# Reading the mutations in a minibinder against a bacterio-opsin activator HTH domain protein

The target is the bacterio-opsin activator HTH domain protein from *Caldivirga maquilingensis*.

Target sequence: MLTMIQLTMPIQTTVMVIEHDDWSVFTRDTGVKATVESSIPIPSLGIKRSVVNINASSIGEVKELMRRIKEFRQVKAMNVLDKHVSRNNVTVTLSTIRVLNNSVLELLLNNNVYYYRELITSGLEYWLVVASDLSNLIRELRERAWLRIIKNTNVNALLSNAPLTRRETQILKVAYETGYFNWPRGISLSQLASKLSISKATLAEELRSIERKLVQMELYRDNLLNQTR

Starting binder: MSEKAAKELFKEIKRVLKEGSKYMGDSKLFKFYQRMIANEIAQYNGAGGDERARKRALRILRMILEYLKIVIEEEKKKQKR

The two are predicted to dock like this:
Amino acid sequence: MLTMIQLTMPIQTTVMVIEHDDWSVFTRDTGVKATVESSIPIPSLGIKRSVVNINASSIGEVKELMRRIKEFRQVKAMNVLDKHVSRNNVTVTLSTIRVLNNSVLELLLNNNVYYYRELITSGLEYWLVVASDLSNLIRELRERAWLRIIKNTNVNALLSNAPLTRRETQILKVAYETGYFNWPRGISLSQLASKLSISKATLAEELRSIERKLVQMELYRDNLLNQTR
Amino acid sequence: MSEKAAKELFKEIKRVLKEGSKYMGDSKLFKFYQRMIANEIAQYNGAGGDERARKRALRILRMILEYLKIVIEEEKKKQKR
Repeated sequence: MLTMIQLTMPIQTTVMVIEHDDWSVFTRDTGVKATVESSIPIPSLGIKRSVVNINASSIGEVKELMRRIKEFRQVKAMNVLDKHVSRNNVTVTLSTIRVLNNSVLELLLNNNVYYYRELITSGLEYWLVVASDLSNLIRELRERAWLRIIKNTNVNALLSNAPLTRRETQILKVAYETGYFNWPRGISLSQLASKLSISKATLAEELRSIERKLVQMELYRDNLLNQTR
Repeated sequence: MSEKAAKELFKEIKRVLKEGSKYMGDSKLFKFYQRMIANEIAQYNGAGGDERARKRALRILRMILEYLKIVIEEEKKKQKR
């Protein structure tokens, strides 16, 4: 049965592809994927503060992007919060401060948006937006930016992206630590169920639920990144 | 991140939200901050044992709280006039 949230709240959800005058354009012709973990408007200071996770296969690409972000007229500050470099995978977490005026976030603030996420790749910004009415937001965005609406996203999938519960996390941790996910397995389903003091049937259902949640989270992230292909 | 540090942060968030409600209760900006906080608390509570996700949520909550305090202080200054 679907959750009561889906049936009792009038919400509109959309994914918008936006190209506008922001450092996101510097990701064109790169393999960079940038996930915006948070974006906070501070109108009294005229700024927005963002935490951005940048992923690429080349440190050179990331270094060049960071140089261009730092030099972008609208960016007032940029700091590296975290960095992980391996052979074919580079991840850098940045804190940026940008002028709030003419940002997409400014319009979200003014249009009673309930939830938003932003992904940046290939010179484009992918915005997931949830609100009671998107019509004015879309109109205002079209006045200042190139905008395309991606066809309806399944709202239930968005609401089902709830993180794991404490119980689910405990089950996952024990399963991982005992080698349930290894090849070959270090523990059988029956043995794991005994260890957790639950039936084999109950454990199977819990693991399937956990796996579904983790797969949905990863596919949702990847689906947003691949919409332009 | 310790459970003690998280509990202290949530206590401070509650205090600051009470203050914000007093000075800014009906404003679009305050409601926007409340939604950001609620969404990030949901991320923290839903992370389970994923310590990276928990630490990220707490880091973001601290940043939101820092800026909310600034916004509240600005509103307090307006109301003294």

All structures and binding effects described here are computed predictions, not experimental measurements.

## 1. Positions 3, 36 and 56

With tryptophan in place of Glu3, glutamate in place of Met36 and phenylalanine in place of Arg56, the binder ranks far lower than the starting design, which remains the baseline. No reliable complex is predicted. In the baseline, Met36 on helix 2 rests against the target's Ile40 and Pro41. Putting a charge on that nonpolar patch is a likely problem, though binder Arg56, which touches target Glu37, changes too.

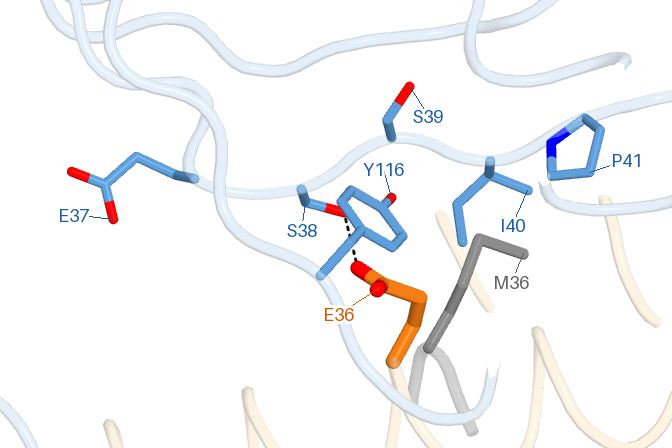
Glutamate (orange) in place of Met36 (gray), with target residues including Ile40, Pro41 and Tyr116 in blue. These views use one predicted model apiece and draw its polar contacts as dashes; the text counts only contacts that most of the models share.

## 2. Positions 33, 46 and 67

Tryptophan in place of Tyr33, valine in place of Gly46 and tryptophan in place of Tyr67 are together predicted to be very harmful. Both baseline tyrosines touch target Ile40, with Tyr33 hydrogen bonding to the target's Pro41 backbone and Tyr67 to its Arg49. Bulkier rings may not fit, but the variant's placement is too uncertain to tell.

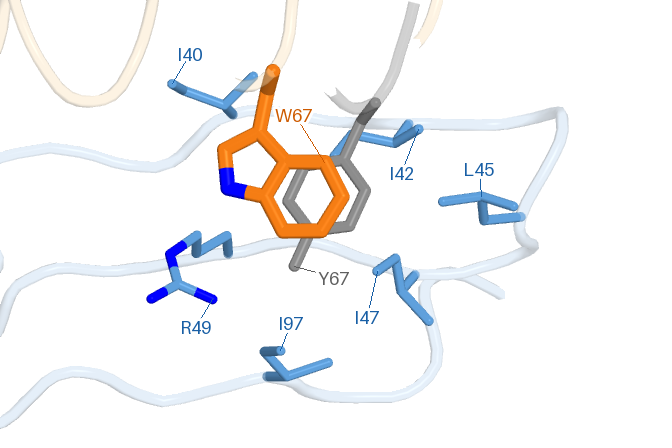
Tryptophan in place of Tyr67, near target Ile40, Ile42 and Arg49.

## 3. Positions 43, 46 and 48

Arginine in place of Gln43, tryptophan in place of Gly46 and leucine in place of Gly48 are predicted to boost binding, making this variant the baseline. The old glutamine and Gly46, both on helix 2, only graze target Pro163. In a shifted pose, Arg43 hydrogen bonds to the target's Glu37 backbone and lies against its Arg117 despite their like charges. Trp46 covers target Pro163 and Met217.

Either new interaction could explain the gain, while Leu48, in a binder loop, makes no lasting contact. Elsewhere, binder Arg59 trades its salt bridge with target Glu37 for contact with target Leu81, and binder Glu74 gains a hydrogen bond to target Ser44.

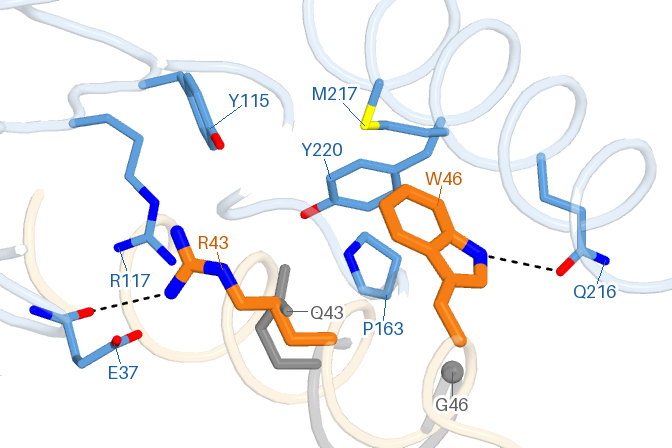
Tryptophan in place of Gly46 and arginine in place of Gln43, with target Glu37, Arg117, Pro163 and Met217.

## 4. Positions 29, 60 and 67

This variant has phenylalanine in place of Leu29, phenylalanine in place of Ile60 and leucine in place of Tyr67, and scores far below the baseline. No dependable binding mode emerges. Binder Leu29 normally meets target Pro43 and Leu109, while Ile60, on helix 3, meets target Glu37, Ser38 and Val51. Aromatic rings might crowd either site.

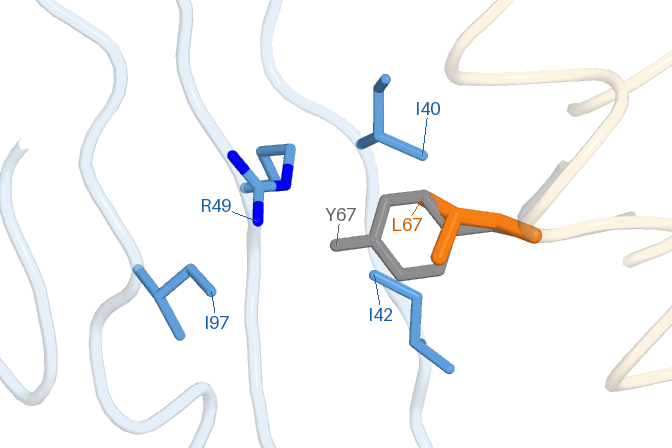
Leucine in place of Tyr67, overlaid on the earlier design's pose beside target Ile40, Ile42 and Arg49.

## 5. Positions 32, 43 and 52

Combining tyrosine in place of Phe32, phenylalanine in place of Arg43 and glycine in place of Arg52 is computed to be highly unfavorable. The binder cannot be placed reliably. Its Phe32, on helix 2, normally sits among target Pro41, Leu105, Leu108, Leu109 and Tyr116, where a hydroxyl could be costly to bury. Losing Arg43's hydrogen bond, or loosening helix 3 with glycine, may also contribute.

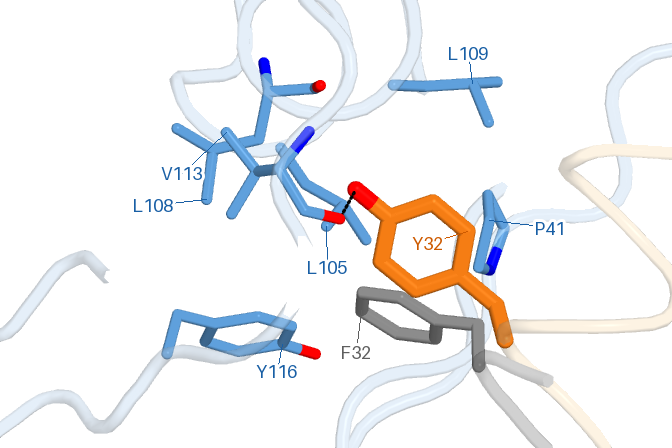
Tyrosine in place of Phe32, among target Pro41, Leu105, Leu109 and Tyr116.

## 6. Positions 33, 56 and 74

Glutamate in place of Tyr33, asparagine in place of Arg56 and proline in place of Glu74 are predicted to diminish binding sharply. With no trustworthy complex, only the old contacts offer clues. The mutations remove the ring against target Ile40, a salt bridge to target Glu37 and the side chain that reaches target Ser44. Proline also tends to disrupt helices.

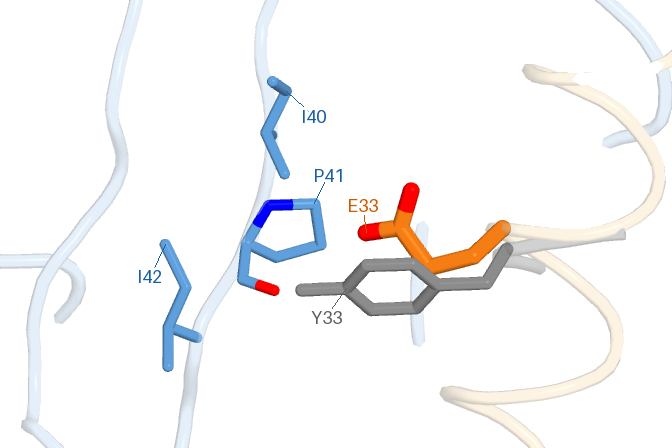
Glutamate in place of Tyr33, overlaid on the earlier design's pose near target Ile40, Pro41 and Ile42.

## 7. Position 32

Leucine in place of Phe32, on its own, ranks lower than the baseline. Leucine still reaches target Pro41 and Tyr116 but loses the target's Leu105, Leu108 and Leu109. The pose shifts, separating binder Leu29 from target Leu109 and breaking the hydrogen bond from binder Arg35 to target Asn112. Hydrophobicity alone seems insufficient here, and the smaller side chain probably underfills the pocket.

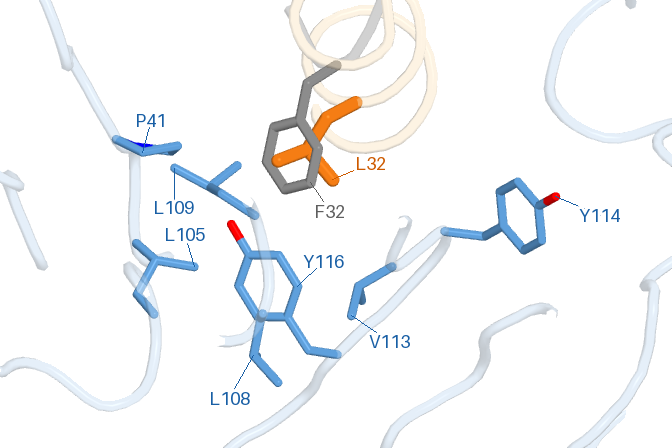
Leucine in place of Phe32, with target Pro41, Leu105, Leu108, Leu109 and Tyr116.

## 8. Position 39

Leucine in place of Asn39, on helix 2, is predicted to be harmful. Both side chains touch target Tyr115, but only asparagine can hydrogen bond to the backbone of target Tyr114. That missing bond is the likeliest cause. The shifted pose brings binder Met63 against target Leu81, which evidently does not compensate.

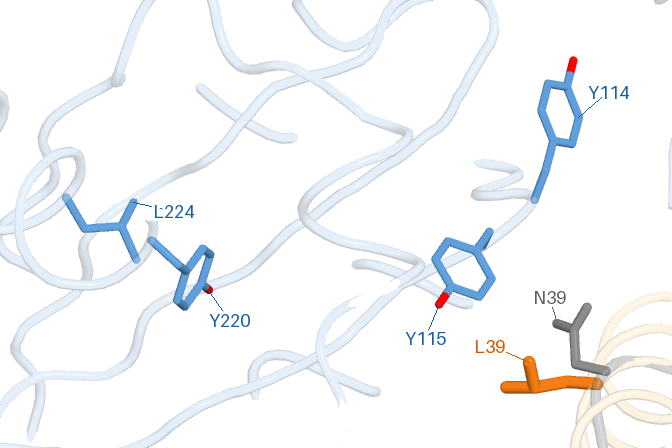
Leucine in place of Asn39, beside target Tyr114 and Tyr115.

## 9. Positions 29, 59 and 67

With lysine in place of Leu29, lysine in place of Arg59 and asparagine in place of Tyr67, the variant scores far below the baseline. It has no convincing docked arrangement. Lys29 would bring a charge to the target's nonpolar Pro43 and Leu109, a plausible penalty that cannot be separated from the helix 3 mutations.

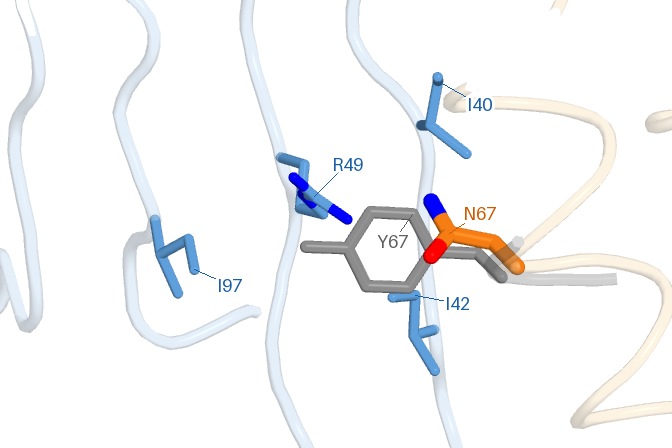
Asparagine in place of Tyr67, near target Ile40, Ile42 and Arg49.

## 10. Position 40

Histidine in place of Glu40, on helix 2, is computed to be favorable and joins the baseline. The glutamate only brushes target Glu37, whereas histidine settles against target Ser38 and hydrogen bonds to it. The benefit may come from this added contact, from removing a negative charge near the target's glutamate, or from both.

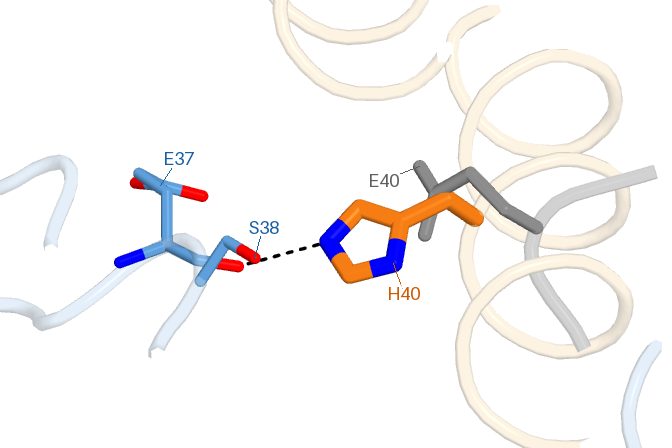
Histidine in place of Glu40, beside target Glu37 and Ser38.

## 11. Positions 5, 11 and 35

Glutamate in place of Ala5, glutamate in place of Lys11 and asparagine in place of Arg35 are predicted to be harmless but no real help, so the baseline stays. The two helix 1 positions have no stable target contact before or after. Asn35 still touches target Tyr114 but lacks arginine's hydrogen bond to target Asn112. A new bond from binder Lys28 to the target's Asn110 backbone may offset that.

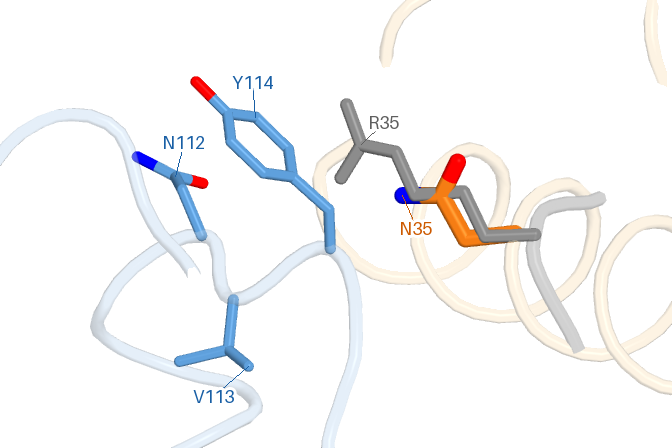
Asparagine in place of Arg35, with target Asn112, Val113 and Tyr114.

## 12. Positions 32, 38 and 59

A variant carrying tryptophan in place of Phe32, histidine in place of Ala38 and tyrosine in place of Arg59 ranks lower. Trp32 keeps the pocket contacts and adds target Leu108 and Val113, while position 38 stays off the interface. However, hydrogen bonds to the target's Leu81 backbone, Asn112 and Ser44 disappear. Those losses may outweigh the extra packing.

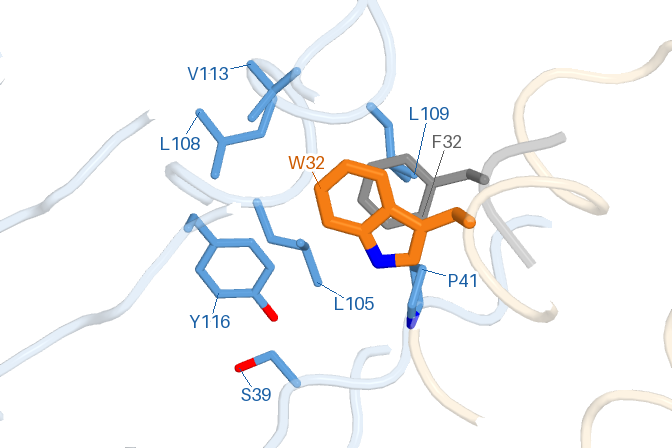
Tryptophan in place of Phe32, among target Pro41, Leu108, Val113 and Tyr116.

## 13. Positions 32, 59 and 64

Methionine in place of Phe32, lysine in place of Arg59 and valine in place of Ile64 are predicted to diminish binding. Met32 reaches target Leu108 but loses target Leu105, Lys59 scarcely meets target Leu81, and Val64 still touches target Ile40. The pose shifts, and the bonds to target Asn112 and Ser44 again vanish. Flexible methionine may be a poor substitute for the ring, though its effect is not isolated.

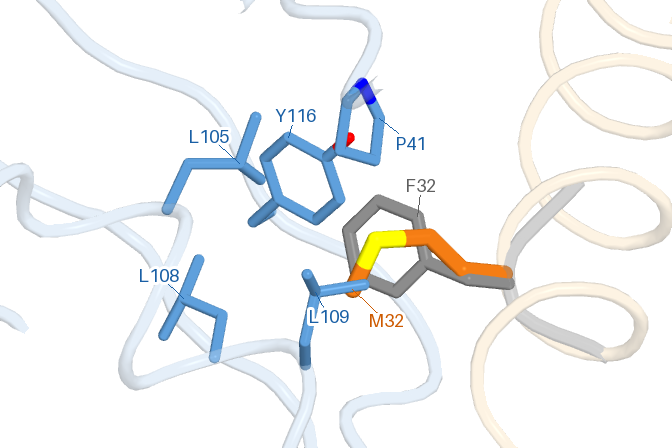
Methionine in place of Phe32, with the old binder overlaid on the new pose near target Leu105, Leu108 and Tyr116.

## 14. Positions 39, 40 and 46

Together, glutamate in place of Asn39, tyrosine in place of His40 and isoleucine in place of Trp46 are computed to be strongly unfavorable. No credible complex results. Charged glutamate cannot donate a hydrogen bond as asparagine can, and tyrosine may not fit beside target Ser38. Isoleucine probably covers less of the target's Pro163, Leu164, Leu214 and Met217 than Trp46 does.

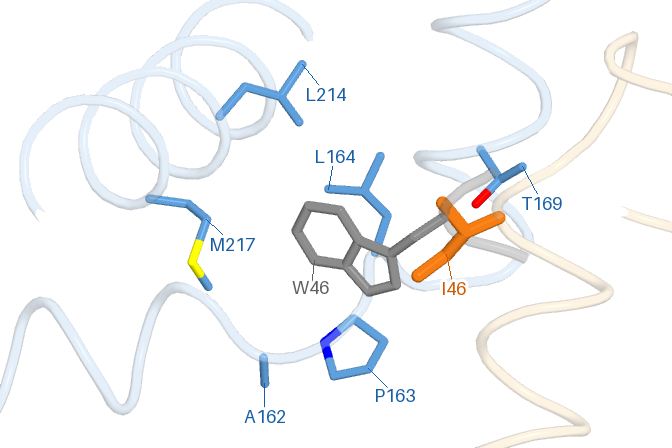
Isoleucine in place of Trp46, near target Pro163, Leu164, Leu214 and Met217.

## 15. Positions 38, 67 and 74

Glycine in place of Ala38, arginine in place of Tyr67 and alanine in place of Glu74 give a variant that ranks far lower. Its position on the target is unresolved. Arg67 could repel target Arg49, glycine could weaken helix 2, and alanine's side chain cannot hydrogen bond to target Ser44.

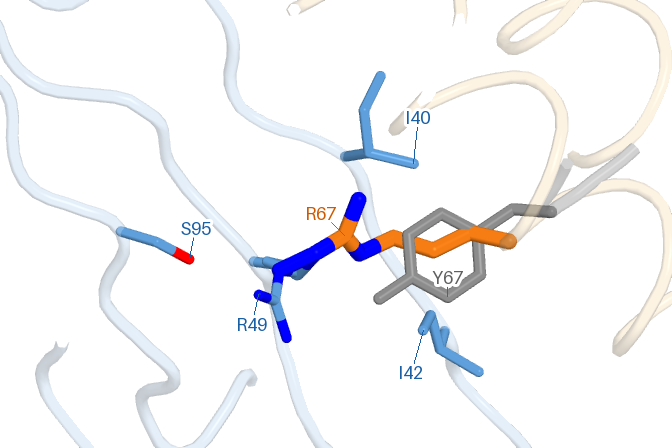
Arginine in place of Tyr67, near target Ile42 and Arg49.

## 16. Positions 35, 52 and 67

Asparagine in place of Arg35, glutamate in place of Arg52 and alanine in place of Tyr67 are predicted to be helpful, and all are kept. Local contacts do not explain this. The mutations give up hydrogen bonds to target Asn112 and Arg49 and a salt bridge to target Asp82, although Ala67 still touches target Ile42.

The gain may instead come from a shift in pose. Binder Arg59 now pairs with target Asp82, binder Met63 meets target Arg49, and binder Ile70 reaches target Leu45. The small alanine perhaps lets helix 3 resettle, but no single mutation can be credited.

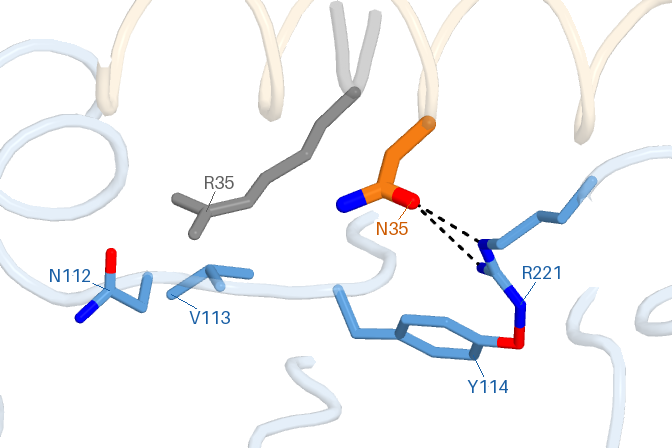
Asparagine in place of Arg35, with target Asn112, Val113, Tyr114 and Arg221.

## The resulting design

Variant 16, which also carries the mutations from variants 3 and 10, is the best overall. It ranks far higher than the start, and its interface is predicted with confidence.

Final binder: MSEKAAKELFKEIKRVLKEGSKYMGDSKLFKFYQNMIANHIARYNWALGDEEARKRALRILRMILEALKIVIEEEKKKQKR

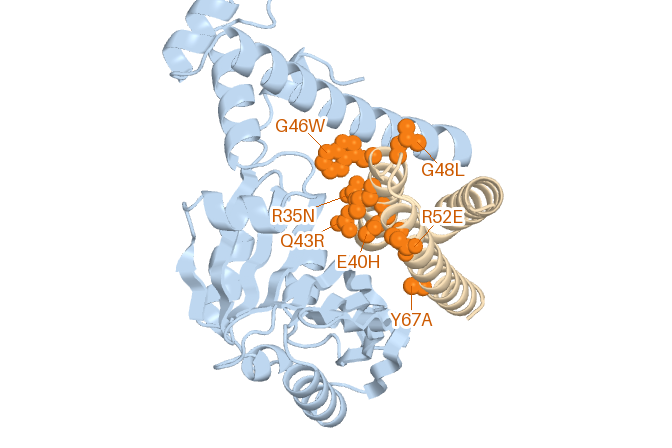
The whole final complex, with the target pale blue, the binder pale orange and side chains that differ from the start as orange spheres.

## What this target wants from a binder

On binder helix 2, the predictions most clearly favor phenylalanine at 32, in the target's leucine-lined pocket, and asparagine at 39, bonded to the target's Tyr114 backbone. Binder Leu29, Tyr33 and Met36 cover the nonpolar surface around target Ile40, Pro41 and Pro43. Histidine is favored over glutamate at 40, although its bond to target Ser38 is not among the final contacts. Binder Arg43 and Trp46 are favored as part of a group, and end up against target Glu37 and Lys213 respectively.

On helix 3, the favored design uses hydrophobic Ile60, Met63, Ile64 and Ile70, with a small alanine at 67. Its Arg56, Arg59 and Glu66 form salt bridges with target Glu37, Asp82 and Arg49 respectively.

The predictions disfavor leucine at binder position 32 or 39. More tentatively, since these mutations come only in combinations, they argue against other replacements for Phe32, charges at 29, 33 or 36, tryptophan or arginine at 67, and new glycines or prolines within the interface helices.